# Changing a minibinder against a thioredoxin domain-containing protein

The target is a thioredoxin domain-containing protein from Bacilli.

Target sequence: MEPFKELPNMNEIEAFVLNHKLAFLFISKPNCSVCHSLLPQIKTVMKQYPQIKTGQVNTDHVPEIAGRYNIFTVPVLILFYQGKEYLREARFVPIAPFNEKIKRIVDGVNN

Starting binder sequence: SEEEENRVKLDILEPILNVLEAIFVRGFRRSERRVRRQARRAGIRDPRRLRRLLQGVLTIFVLAWSRVESFVDREVTRRVRRAFNQ

The two are predicted to dock like this:
């Protein structure tokens, strides 16, 4: 699966979350300066963790994601482990603390 | 520089968007409580029907918020760019 492939509908998003041990969603919209600034930095961090499968969601295309995952604003980052939410960050995400949180979860999964 | 311009833009956006988001979330929470109360009065007992109704309310708030957020983003972007171009 291509990193950060766009998931076009709710069925594919739910399948993505359930079908991968570690699944990461970047949830955004096109007209979002914060999203455009954050995504490249997140891509760099996530390259360190190839075991985490990554996808992205455009809320203009999938507005119902808000109700499914309690999302009011973008960008939102969600890490799922075995279909359950383990980490959530929104809008202005400091990268070093984000990377530390991901590392702790990945290390803990191996235990 | 383009990096400096972007940094200034994001520094302006953060406090504005944080305040506006808080207002919209509070409005949604009030609307959610009212919808739950009216659904009970109308005899809606099915939790799946109530959930779908509340998800619809959230979608409306998110769409409204998305338009406000996009407007603020565009206006800040335009004004910062103008300031950097003199």
């Amino acid at each position: 699966m291509e990193p950060f492939k766009e998931l076009p509908n709710m069925n594919e998003i739910e399948a993505f979350v359930l079908n991968h041990k570690l699944a990461f969603l970047f949830i955004s919209k096109p007209n979002c300066s914060v999203c455009h600034s954050l995504l490249p930095q997140i891509k760099t961090v996530m390259k360190q963790y190839p075991q985490i499968k990554t996808g992205q969601v455009n809320t203009d295309h999938v507005p119902e994601i808000a109700g499914r995952y309690n999302i009011f604003t973008v960008p939102v980052l969600i890490l799922f482990y075995q279909g359950k939410e383990y980490l959530r960050e929104a809008r202005f995400v400091p990268i070093a603390p984000f990377n530390e949180k991901i590392k702790r979860i990945v290390d803990g999964v191996n235990n | 520089s383009e990096e400096e311009e972007n940094r200034v833009k994001l520094d302006i956006l953060e406090p504005i968007l944080n305040v506006l988001e808080a207002i919209f979330v509070r409005g949604f929470r009030r609307s959610e409580r009212r919808v739950r109360r009216q659904a009970r009065r109308a005899g809606i007992r099915d939790p799946r029907r109530l959930r779908r109704l509340l998800q619809g309310v959230l979608t409306i708030f998110v769409l409204a918020w998305s338009r406000v957020e996009s407007f603020v983003d565009r206006e800040v972007t335009r004004r910062v760019r103008r300031a950097f171009n003199q």

All structures and binding effects described here are computed predictions, not measurements.

## Mutant 1: L58->V

If you make L58->V in the starting binder, our first reference, predicted binding to the target goes down. Binder L58, on helix 2, rests against target F72. With valine, the model cannot place the binder reliably, so there are no new contacts to inspect. Valine is shorter and branches next to the backbone, which may suit this helical site poorly. We keep leucine.

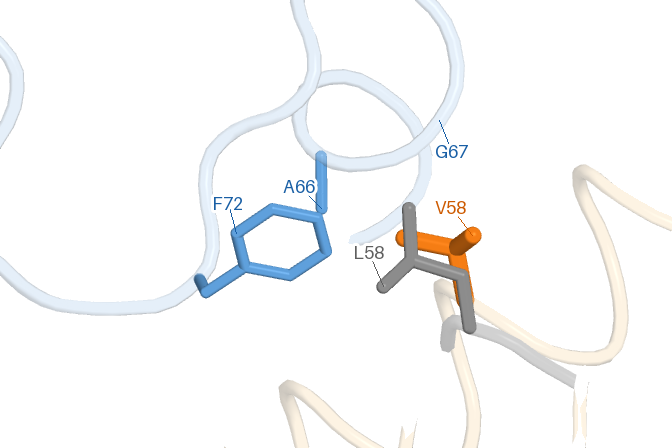
L58->V is shown with the old side chain in gray, the new one in orange, and target A66, G67 and F72 in blue. Throughout, dashed lines are the polar contacts of just the one model drawn; a bond that most other predictions lack is treated as absent in the text.

## Mutant 2: V25->L and T59->N

Our model suggests that V25->L with T59->N does not appreciably affect recognition of the target. On binder helix 1, leucine at 25 meets target F72 as valine does, preserving a nonpolar contact. On helix 2, either residue at 59 only grazes the target around P63. A backbone hydrogen bond between binder L17 and target R91 disappears at no evident net cost. The reference stands.

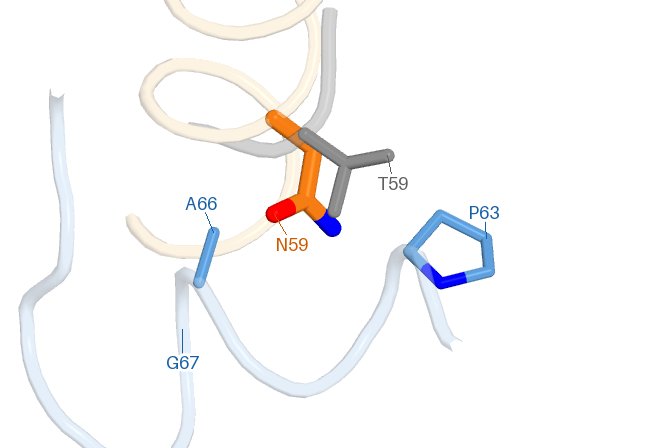
The binder's T59->N change is shown with target P63, A66 and G67.

## Mutant 3: V25->D

From what the model says, V25->D likely diminishes binding, and no trustworthy bound arrangement emerges. Binder V25 lies against the ring of target F72. Since leucine is tolerated here, the likely trouble is aspartate's charge, which is costly to pull out of water and set against a nonpolar surface. Valine stays.

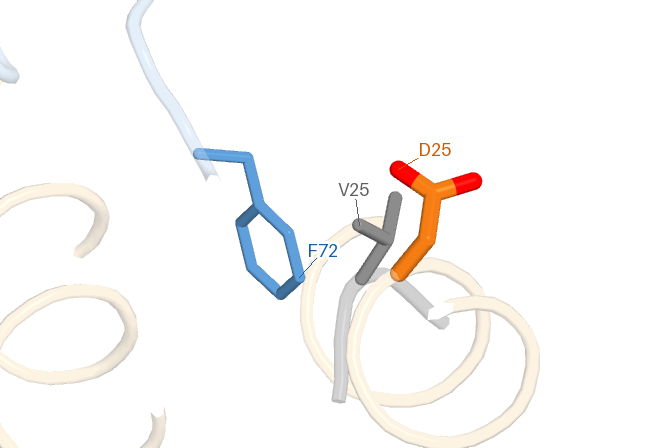
V25->D is shown beside target F72.

## Mutant 4: L10->Q and F24->M

If you make L10->Q and F24->M, both on helix 1, predicted binding drops. In the reference, binder L10 sits against target S33 and V34, and binder F24 against target F72. The mutant's placement is too uncertain to read. Either a polar group at 10 or the loss of a ring at 24 could weaken packing, but this pair cannot tell us which matters. Neither is kept.

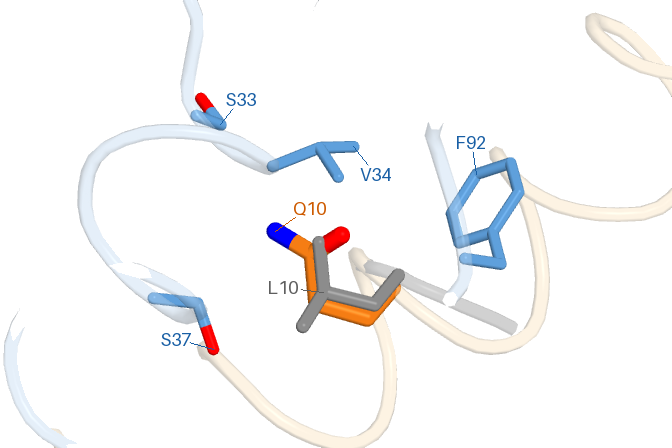
L10->Q is shown with target S33, V34, S37 and F92.

## Mutant 5: V62->F

Our model suggests that V62->F greatly enhances recognition of the target. Valine at this helix 2 position reaches only target A66 and F72. Phenylalanine keeps those neighbors and adds target T59, I71, T73 and V74. Elsewhere, binder F28, Q55 and L58 gain contacts with target F72, R68 and G67, respectively.

The ring probably fills a largely nonpolar hollow that valine leaves partly empty. Notice that a residue can have suitable chemistry and still be too small for its site. This mutant becomes the reference.

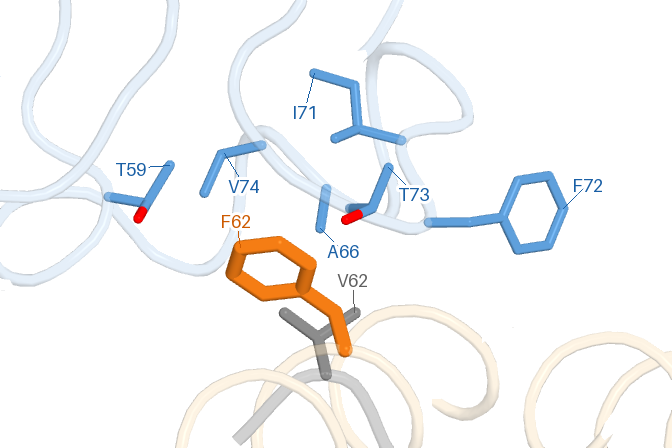
V62->F is shown among target T59, A66, I71, F72, T73 and V74.

## Mutant 6: D73->N

According to the model, D73->N likely weakens binding. Binder D73, on helix 2, nestles against target S33 and hydrogen bonds to its side chain and backbone. Asparagine keeps those bonds and adds one to target N31, but the close packing goes, as does the salt bridge from binder E69 to target K29. A neutral amide generally accepts hydrogen bonds less strongly than a carboxylate, which may explain why an added bond does not help. Aspartate stays.

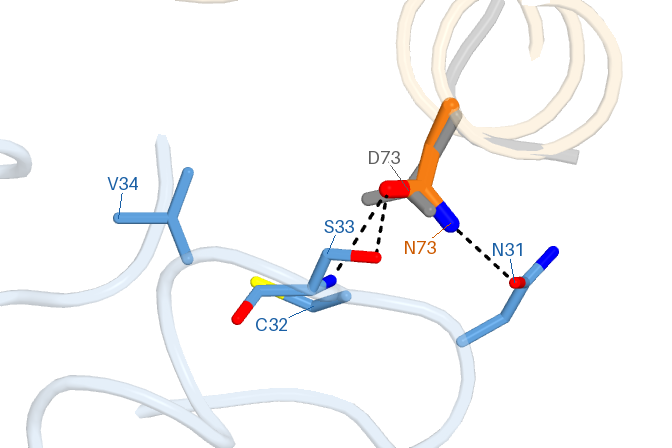
The binder's D73->N change is shown with target N31, C32, S33 and V34.

## Mutant 7: L58->S and W65->M

If you make L58->S and W65->M on helix 2, predicted binding stays about the same. Binder L58 covers target A66, G67, N70 and F72, while binder W65 touches and hydrogen bonds to target T73. Both replacements only skim the target, but binder E69 now leans on T73 and hydrogen bonds to it, perhaps compensating. With F62 present, bulk at 58 appears dispensable, at least in this pairing. The reference is unchanged.

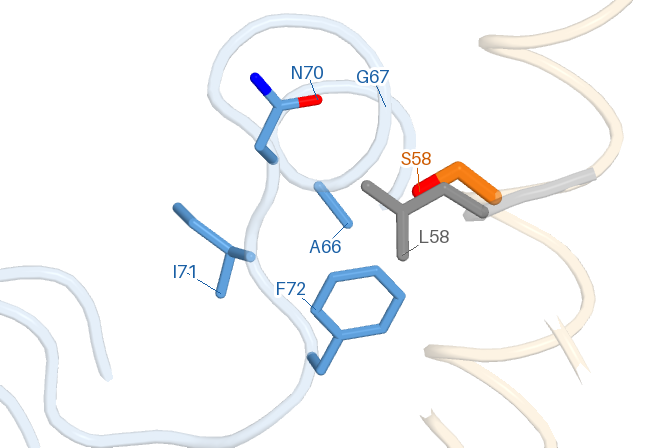
L58->S is shown with target A66, G67, N70, I71 and F72.

## Mutant 8: S31->A

Our model suggests that S31->A has no real effect on recognition of the target. Neither residue at this helix 1 position makes a lasting contact with it. Alanine generally favors helices more than serine does, but no benefit shows here, and we keep serine.

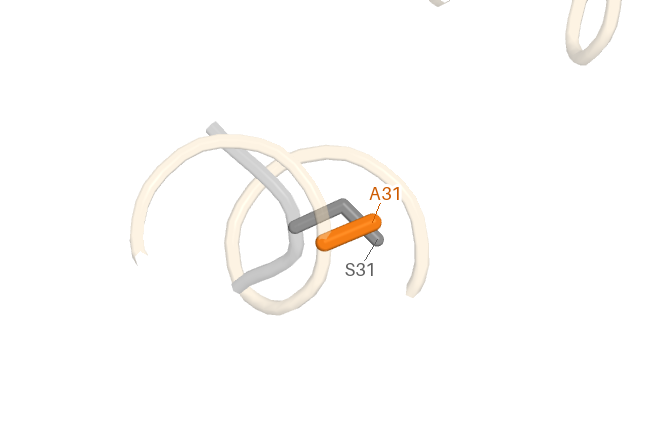
The binder's S31->A change is shown with no target residue near enough to draw.

## Mutant 9: L17->Q and R34->F

From what the model says, L17->Q with R34->F, both on helix 1, likely enhances binding. Binder L17 only brushes target V34 and R91, whereas glutamine settles against target F92. Binder position 34 has no persistent target contact before or after. Meanwhile, binder W65 trades its hydrogen bond to target T73 for packing against target K29 and V74.

Glutamine can lie along an aromatic ring while keeping its tip in water, so it is tempting to credit Q17. However, F34 could act indirectly, and neither change is tested alone. Both enter the new reference.

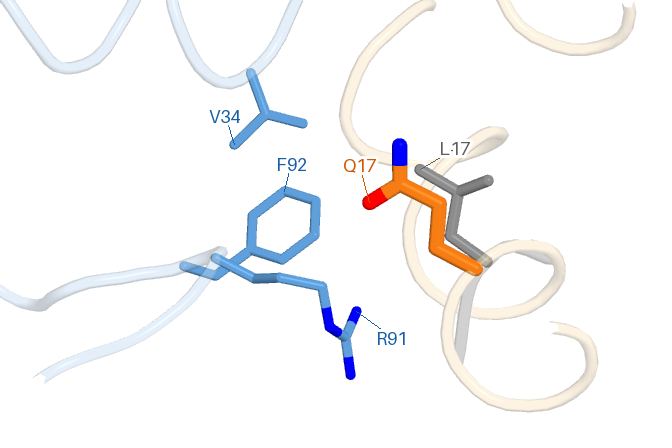
L17->Q is shown with target V34, R91 and F92.

## Mutant 10: S70->L

If you make S70->L on helix 2, binding is predicted to fall. Serine touches target N31 and hydrogen bonds to target K29. Leucine keeps the N31 contact but has no hydroxyl for that bond. Binder W65 also loses its packing against target K29, T73 and V74. New contacts from binder F24 and S66 apparently do not compensate. A small polar residue seems to suit this polar patch, and S70 stays.

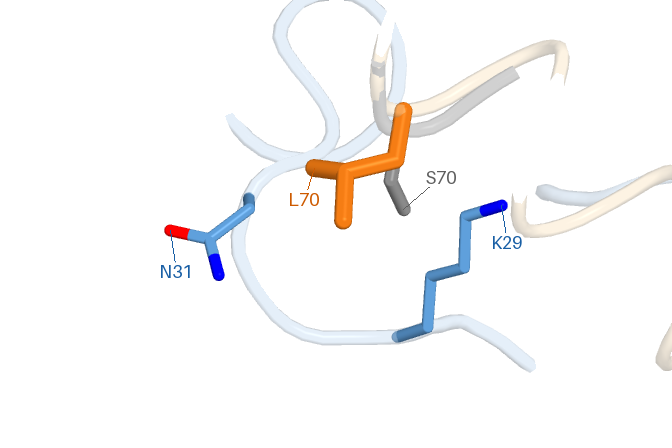
S70->L is shown with target K29 and N31.

## Mutant 11: D73->Q

Our model suggests that D73->Q severely hinders recognition of the target. Glutamine still lies against target C32 and S33, and bonds to the backbone of target N31 and S33, but loses aspartate's bond to the S33 side chain. Binder K9 and W65 lose packing, although W65 and S66 gain hydrogen bonds. Like asparagine, glutamine removes the charge, and its extra length may also nudge the binder out of position. We retain D73.

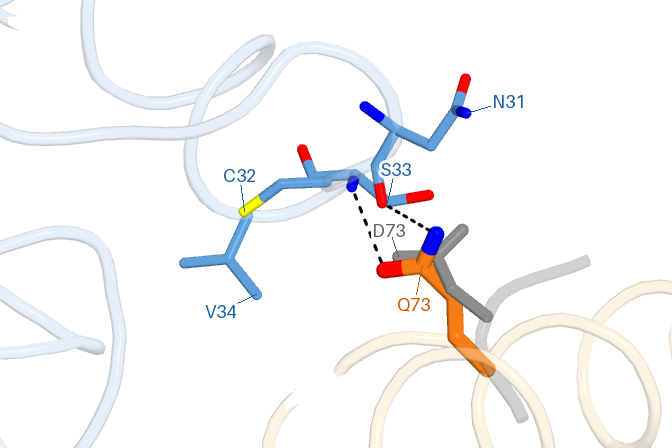
D73->Q is shown with target N31, C32, S33 and V34.

## Mutant 12: V25->I

Going by the model, V25->I likely has no effect on binding. Isoleucine meets target F72 just as valine does. Together with the leucine and aspartate results, this suggests that binder position 25 needs nonpolar character more than an exact shape. The reference keeps valine.

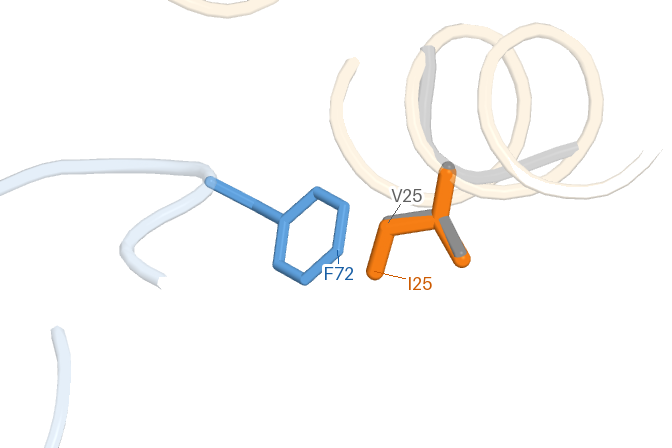
V25->I is shown beside target F72.

## Mutant 13: E69->A

If you make E69->A on helix 2, predicted binding stays put. Glutamate forms a salt bridge with target K29, which alanine scarcely reaches. Surface salt bridges often contribute little because water already accommodates both charges well, and that may be the case here. The change is not carried forward.

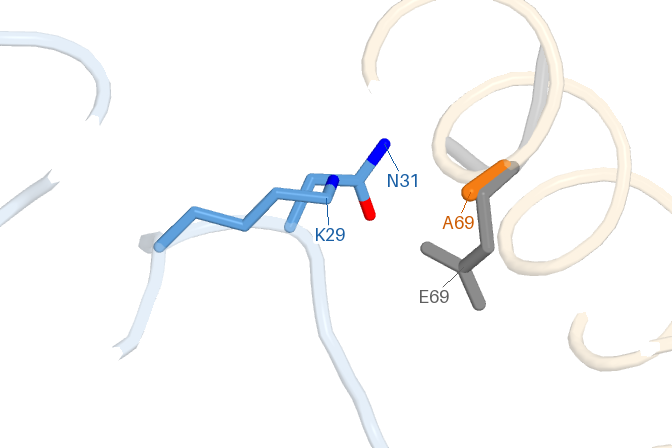
E69->A is shown with target K29 and N31.

## Mutant 14: E14->V and L58->I

Our model suggests that E14->V with L58->I sharply impairs recognition of the target. Binder E14, on helix 1, lies against target F92, but valine loses this contact and only grazes target V34 and R91. Isoleucine at 58 keeps target G67, N70 and F72 but loses A66. Binder K9, V25 and W65 also lose packing, despite new hydrogen bonds from W65 and S66.

Isoleucine branches next to the backbone, like the valine tried at 58, so that shape may be awkward there. The lost F92 contact is also a plausible cause. Both changes are dropped.

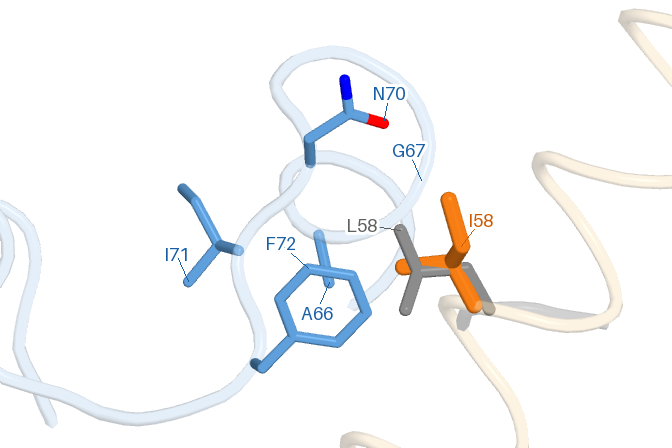
L58->I is shown with target A66, G67, N70, I71 and F72.

## Mutant 15: Q17->F

From what the model says, Q17->F likely reduces binding. Phenylalanine gives up glutamine's contact with target F92, touching target V34 instead and making a backbone hydrogen bond with target R91. Binder E21 and F24 gain packing, but W65 loses its hold on target K29, T73 and V74. The bulky ring may shift how the helices sit on the target. Glutamine stays.

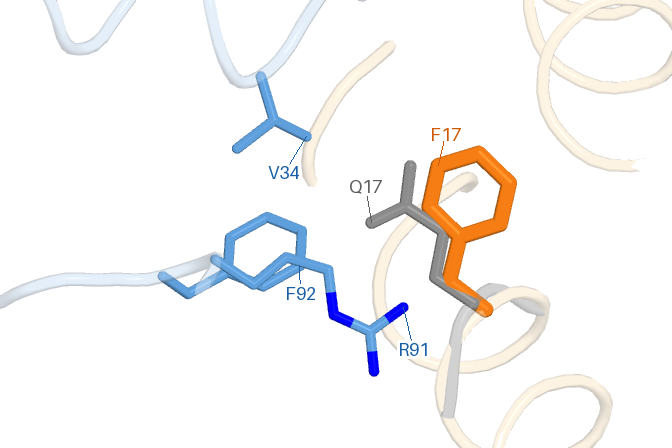
Q17->F is shown with target V34, R91 and F92.

## Mutant 16: E21->D and D73->E

If you make E21->D and D73->E, computed binding goes down. On helix 1, binder D21 keeps the contact with target T73 and the salt bridge with target R91. Binder E73 keeps aspartate's contacts and also touches target N31. The losses lie elsewhere: binder K9 no longer presses against target S33, and binder N18 loses its hydrogen bond to R91. Both charges are preserved, so length probably matters at one or both sites. Neither change is kept.

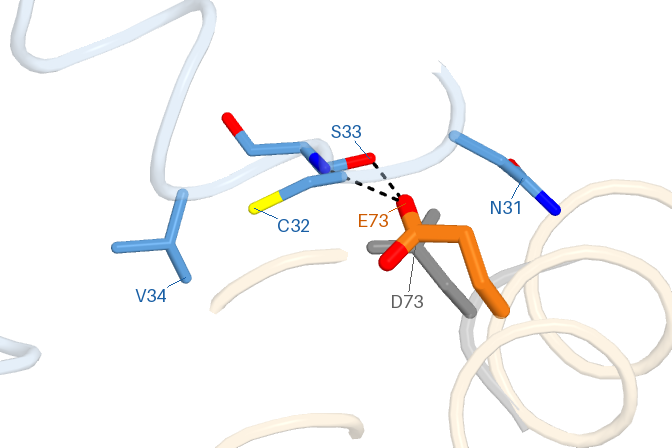
D73->E is shown with target N31, C32, S33 and V34.

## The final design

The best design is mutant 9, which carries V62->F, L17->Q and R34->F. It is predicted to bind far better than the starting binder, and its interface is modelled with confidence.

Final binder sequence: SEEEENRVKLDILEPIQNVLEAIFVRGFRRSERFVRRQARRAGIRDPRRLRRLLQGVLTIFFLAWSRVESFVDREVTRRVRRAFNQ

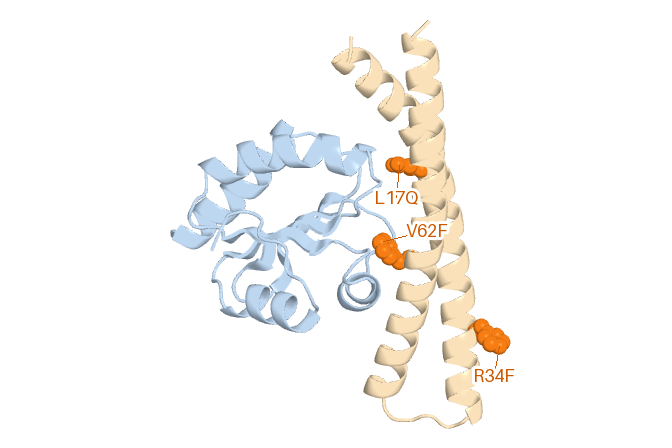
The final complex is shown with the target in pale blue, the binder in pale orange, and the side chains changed from the start as orange spheres.

## What this target wants from a binder

The predictions most clearly favor a large aromatic side chain at binder position 62, where phenylalanine reaches target T59, A66 and the loop from I71 to V74. Binder V25, F28 and L58 add nonpolar contacts around target F72. Position 25 tolerates valine, leucine or isoleucine, but aspartate is disfavored.

Near target K29 to S33, the predictions favor short polar residues: aspartate at binder 73 and serine at 70. Amides at 73 and leucine at 70 are best avoided, while the salt bridge from binder E69 appears optional.

Around target R91 and F92, the favored design offers E14, Q17, N18 and E21, though the gain with Q17 is seen only alongside F34. Phenylalanine at 17 is disfavored. The predictions also caution against valine or isoleucine at 58, valine at 14, and altered acid lengths at 21 and 73, although most of that evidence comes from paired changes.